The target is a nucleotidyltransferase domain-containing protein from Actinomycetes, and the sequence shown may be only one domain of it.

Target: MTDHAPTAALLDRFVTDIAPLVPLVSVWAHGSLAGGDYQPGRSDLDLIAVLPRPCTPEEEGRLAEVHGRLGAAIPLAAKLHCGYAAVTELDDPARSHLTWAHEEIIRRPITPVTRRELHDFG

Starting binder, the first template: PLSFDPFTDPNGSFLLLIRGLVARVRFDDDGVSIFDVRDREVRVDISGLTPSERVERSTEALRELARQ

Structures and binding outcomes alike are computed here, and none of them has been measured.

Basically, the first replacement, S13R, pushes predicted binding strongly upward. Position 13 opens the binder's first strand. The serine there makes only a glancing contact with the target's A34, while the arginine lightly touches A29, H30 and A34. A longer side chain can reach more of the surface, which may be part of the reason, but contacts this light don't account for so large a gain. R13 is carried forward, and the template now contains it.

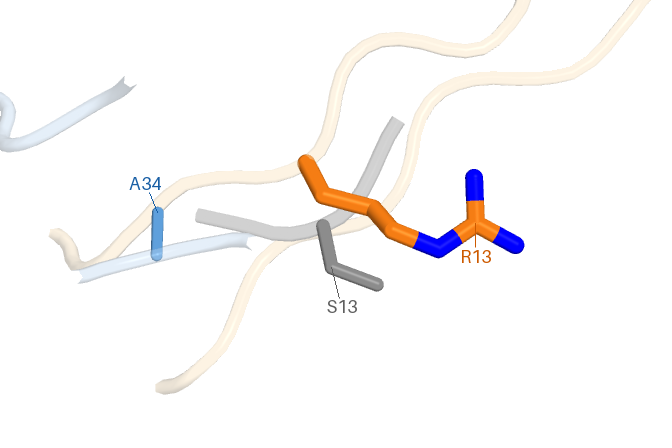
Close-up of S13R with the target's A34; the old side chain is gray, the new one orange and the target's residue blue. In every panel, a dashed line is a polar contact in that particular model; a bond that most other predictions lack is treated as absent in the text.

The next step is S52N, in the binder's first helix. One would expect this variant, compared with the template, to bind the target far more weakly. S52 does several jobs at once: it rests against the target's V87, and both its backbone and its side chain hydrogen-bond to D91. With asparagine, the model no longer settles on a trustworthy placement of the binder, so no new contacts can be read. Asparagine is also polar, so the likelier problem is its extra size in a spot that fits serine. The template keeps S52.

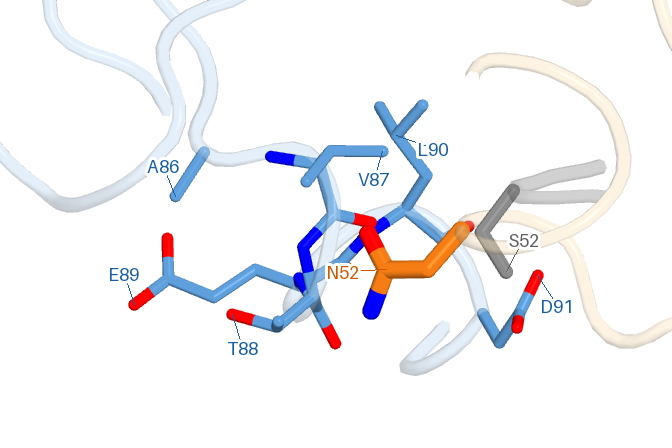
Close-up of S52N, with the variant laid onto the earlier design's pose, showing the target's A86, V87, T88, E89, L90 and D91.

For D5R, the model expects binding to hold at about the same level. D5 lies in the binder's N-terminal loop, where it touches the target's I110 and pairs backbone to backbone with T111. The arginine keeps no lasting contact of its own. Elsewhere, the binder's F4 gains a contact with the target's H97, and this may offset what is lost. Since the change brings no gain, D5 stays in the template.

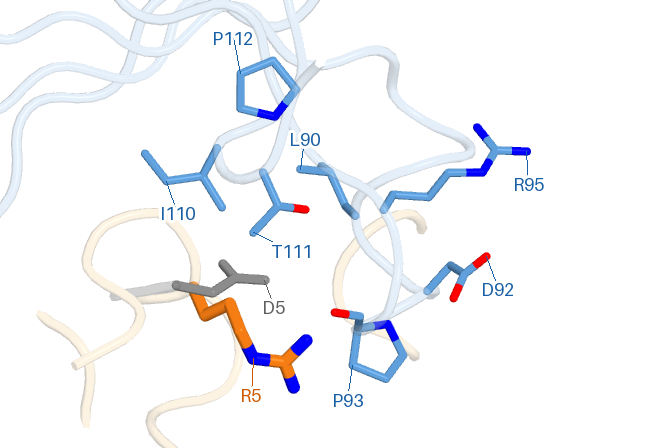
Close-up of D5R with the target's L90, D92, P93, R95, I110, T111 and P112.

Basically, P6S pushes predicted binding sharply downward. P6 is the next residue along the same loop, and it sits against the target's H30 and I48. The serine keeps only a light touch on H30 and loses I48 altogether. A small polar side chain offers little to a greasy residue such as isoleucine, which probably explains much of the drop. P6 remains.

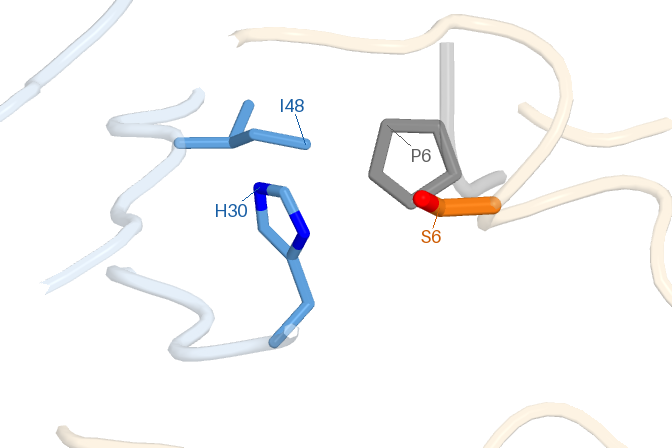
Close-up of P6S with the target's H30 and I48.

The next step is F7Y, still in the loop. One would expect the tyrosine variant to bind the target far more weakly than the template. F7 is surrounded by four greasy target residues: W28, I48, V50 and L90. In the variant the whole pose shifts, Y7 does no more than brush H119, and the neighboring P6 loses both H30 and I48. Tyrosine is phenylalanine plus one hydroxyl group, so the likely culprit is that polar group, which suits a greasy pocket poorly. The template keeps F7.

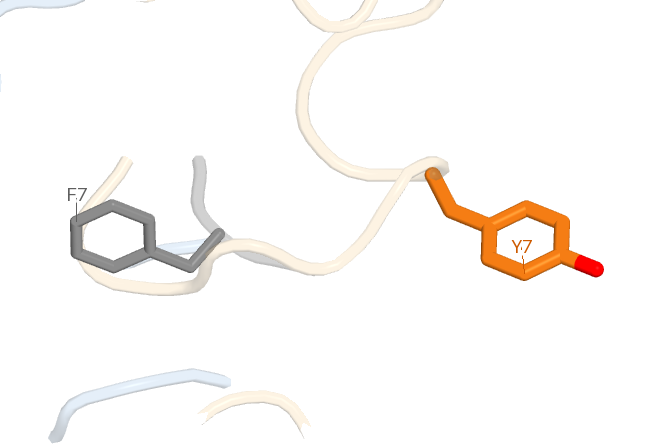
Close-up of F7Y, with the old binder laid onto the new pose; no target residue is close enough to be drawn.

For L16F, a replacement in the middle of the first strand, the model expects binding to fall a long way. L16 sits against the target's W28. F16 still does, and it adds S26, so the local contacts look richer. The cost appears elsewhere: the binder's F27 loses W28, and T59 loses both its hydrogen bond and its contact with S26, while L15 gains A34. A plausible reading is that the bulkier ring crowds its neighbors out of place. L16 stays.

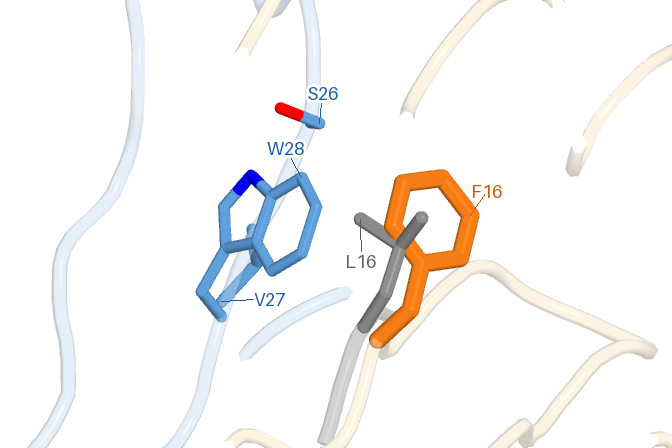
Close-up of L16F with the target's S26, V27 and W28.

Basically, F7Q pushes predicted binding far downward. This step returns to the residue held by W28, I48, V50 and L90. The glutamine makes no lasting contact with the target, the pose shifts, and P6 again loses H30 and I48. The binder's F4 moves onto W28 and I48, and L15 gains A34, but these contacts don't rescue the design. Glutamine is polar and has no aromatic ring, so it is probably a poor filler for a greasy pocket. F7 is kept.

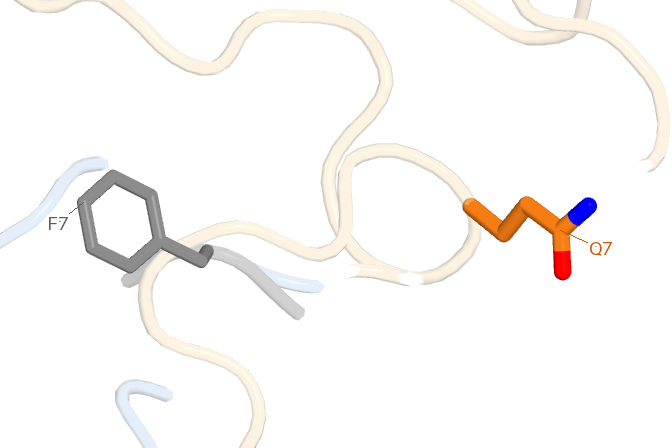
Close-up of F7Q, with the old binder laid onto the new pose; no target residue is close enough to be drawn.

The next step is D9A, near the end of the N-terminal loop. One would expect the alanine variant to bind the target more weakly than the template. D9 lies against the target's V113, whereas A9 only grazes L118. Alanine is the shorter side chain, so the simplest inference is that it no longer reaches V113. D9 stays in the template.

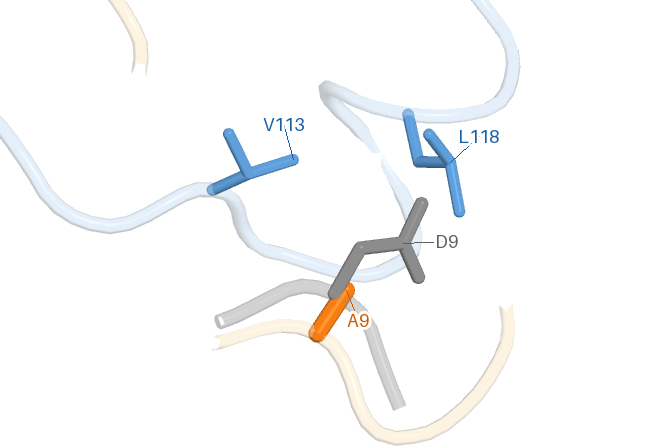
Close-up of D9A with the target's V113 and L118.

For T50H, the model expects binding to fall steeply. T50 sits in the loop just before the first helix, and it hydrogen-bonds to the target's D91. With histidine, the predicted placement of the binder is no longer reliable, so its contacts can't be compared. Histidine can also form hydrogen bonds, so its larger ring is the more likely source of trouble. The template keeps T50.

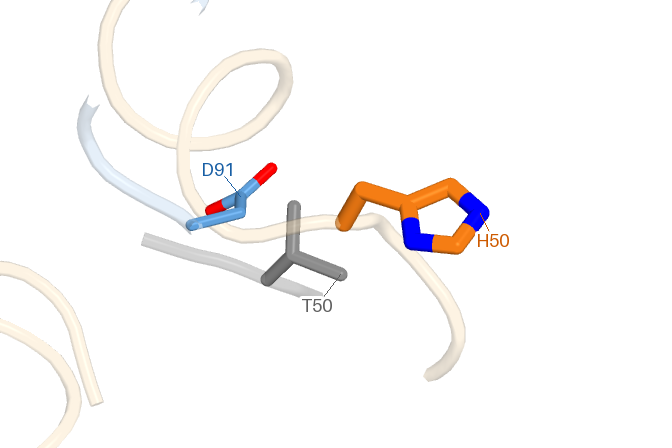
Close-up of T50H, with the variant laid onto the earlier design's pose, showing the target's D91.

Basically, D5W pushes predicted binding far downward. D5 gives up its contact with I110 and its backbone pairing with T111, and the tryptophan settles on I48 instead. There are gains nearby: R13 now touches the target's G35 and hydrogen-bonds to its backbone, and L15 reaches A34. Against that, F7 loses V50 and L90. The large ring may be disturbing the pocket that F7 fills. D5 remains in the template.

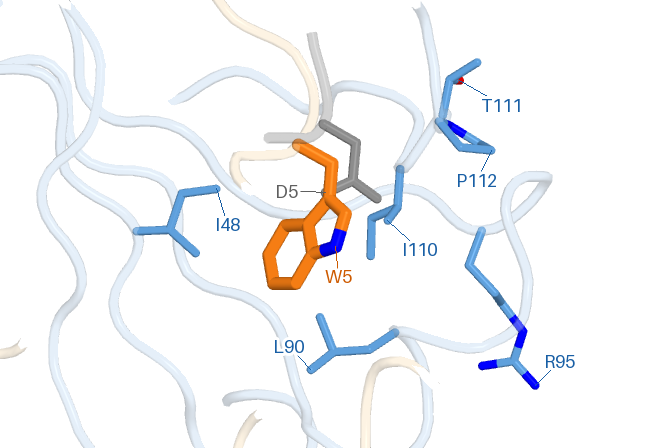
Close-up of D5W with the target's I48, L90, R95, I110, T111 and P112.

The next step, D5G, tries the opposite extreme of size at the same position. One would expect the glycine variant to bind the target more weakly than the template. G5 loses I110 and T111 and just brushes L90. The pose shifts, P6 comes away from H30 and I48, and F7 loses W28. R13 gains G35 and L15 gains A34, as they do with tryptophan. Glycine has no side chain to hold the loop against the target, which may be why the neighboring contacts slip. D5 stays.

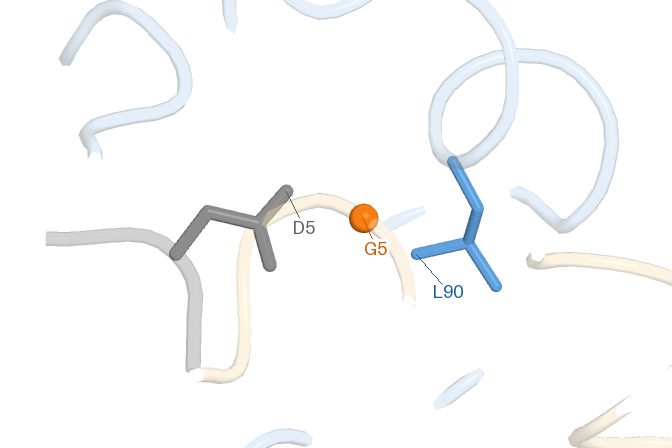
Close-up of D5G, with the old binder laid onto the new pose, showing the target's L90.

For P51E, at the start of the first helix, the model expects binding to fall heavily. P51 rests on the target's L90. With glutamate, the model gives no dependable placement, so there are no new contacts to weigh. A negative charge is a poor match for greasy L90, and the acidic D91 is right beside it, so repulsion may add to the problem. P51 is kept.

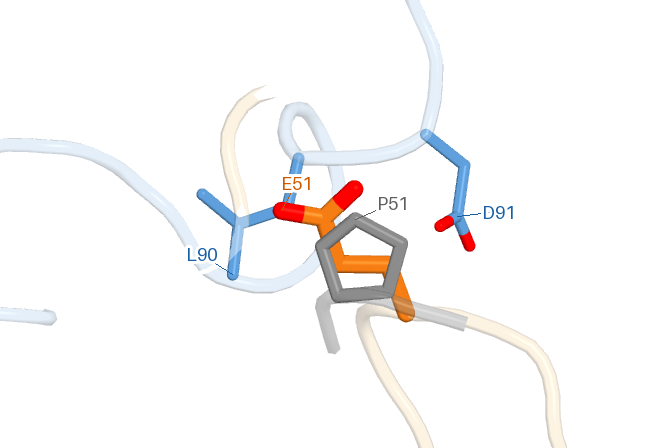
Close-up of P51E with the target's L90 and D91.

Basically, R13T pushes predicted binding downward. This step revisits the arginine that entered the template at the outset. On paper nothing changes, since both side chains lightly touch A29, H30 and A34. The contacts therefore don't explain the result. Threonine is shorter and uncharged, so arginine's reach or its positive charge may matter in a way the contacts miss. R13 stays.

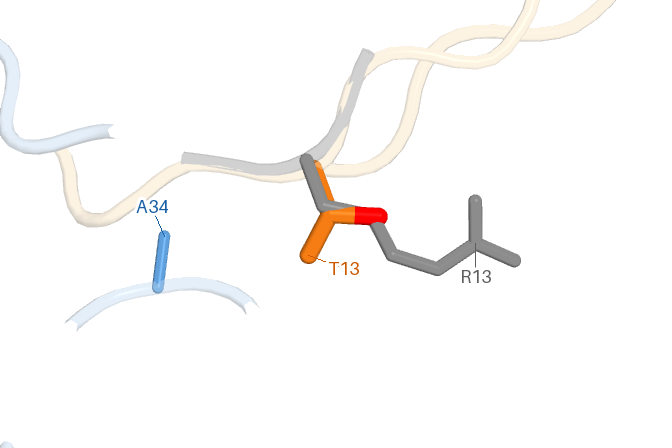
Close-up of R13T with the target's A34.

The next step is F14T, in the first strand. One would expect the threonine variant to bind the target far more weakly than the template. F14 lies against W28 and H30. T14 keeps W28 and gains a side-chain hydrogen bond to the backbone of A29, but it loses H30. The pose also shifts: P6 loses H30 and I48, and F7 loses I48, although F4 picks I48 up. One new hydrogen bond probably can't replace the broad greasy surface of an aromatic ring. F14 is kept.

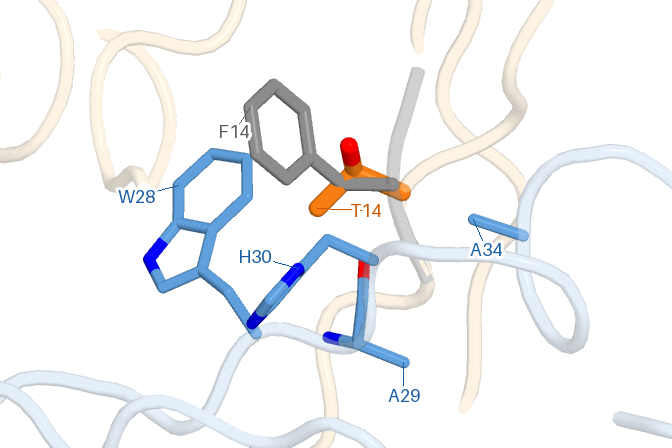
Close-up of F14T with the target's W28, A29, H30 and A34.

For P6F, the model expects binding to fall, though less severely than with serine at this position. F6 holds the same two residues as P6, H30 and I48, and the binder's F4 gains L90. The one listed loss is F7's contact with V50. The larger ring may be crowding F7, which would make this a problem of size, not of greasiness. P6 stays in the template.

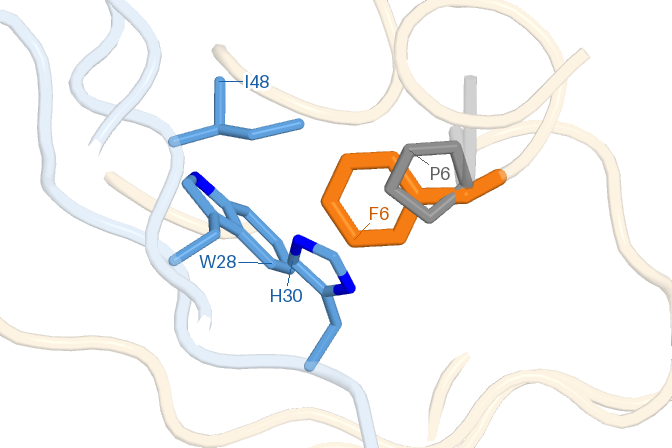
Close-up of P6F with the target's W28, H30 and I48.

Basically, G20K pushes predicted binding downward. G20 sits in the turn between the binder's first two strands and barely meets the target's D12. Lysine's positive charge might be expected to attract that aspartate, yet K20 makes no lasting contact at all. So slight a loss of contact doesn't explain the result. The template keeps G20.

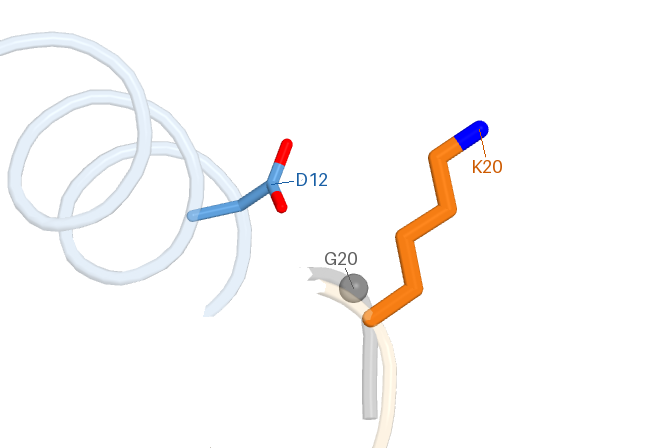
Close-up of G20K with the target's D12.

The next step is L15I, in the first strand. One would expect the isoleucine variant to bind the target more tightly than the template. L15 pairs backbone to backbone with A29 and touches A29 and L33. I15 keeps the backbone pairing and L33, and its side chain now meets M1 and A34 in place of A29. The two side chains are equally greasy and differ only in shape, so the gain probably comes from a better fit. I15 is carried forward.

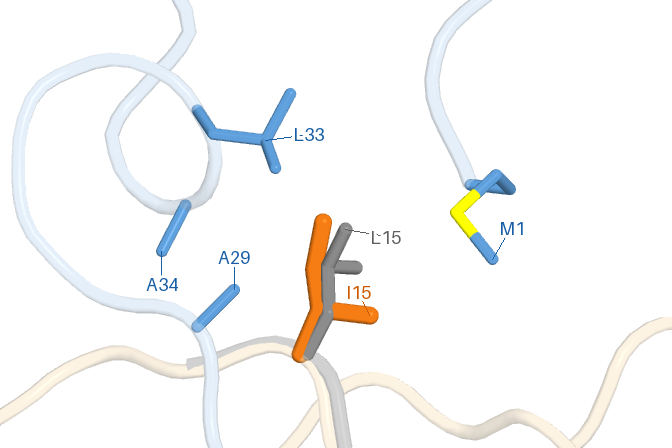
Close-up of L15I with the target's M1, A29, L33 and A34.

That makes S13R+L15I the best design overall, and it is predicted to bind far better than the starting binder.

Final binder: PLSFDPFTDPNGRFILLIRGLVARVRFDDDGVSIFDVRDREVRVDISGLTPSERVERSTEALRELARQ

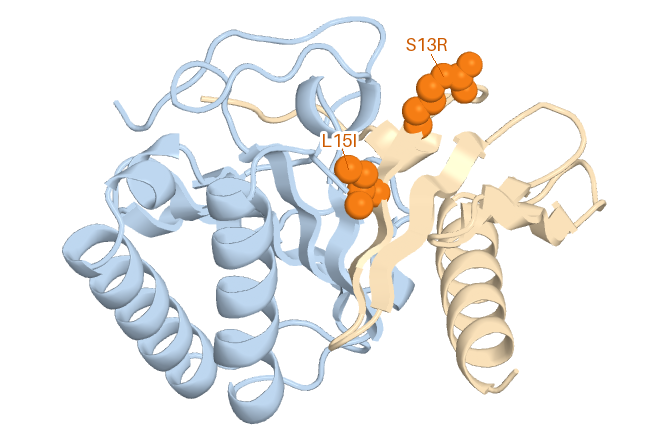
The whole final complex, with the target in pale blue, the binder in pale orange and the side chains that differ from the start as orange spheres.

What does this target want from a binder? The predictions favor an aromatic, fully greasy side chain at position 7, facing W28, I48, V50 and L90; even the single hydroxyl of tyrosine is costly there. Position 14 also favors phenylalanine over threonine, against W28 and H30. Position 6 favors the compact proline, since both a small polar residue and a large ring do worse. Along the first strand, position 16 favors leucine over the bulkier phenylalanine, and position 15 favors isoleucine over leucine.

Around D91, the predictions favor small side chains that can hydrogen-bond, threonine at 50 and serine at 52, with proline between them against L90. Larger polar residues at 50 and 52, and a negative charge at 51, are best avoided.

Position 13 favors arginine over serine and threonine, though the contacts don't show why. Position 9 favors aspartate over alanine, and position 20 glycine over lysine, the latter again without a clear cause. Position 5 is less strict about charge: aspartate and arginine come out about even, while glycine and tryptophan do worse. The broader lesson is to judge a replacement by what it does to its neighbors as well as by its own contacts, because several variants here keep or gain local contacts and are still predicted to bind more weakly.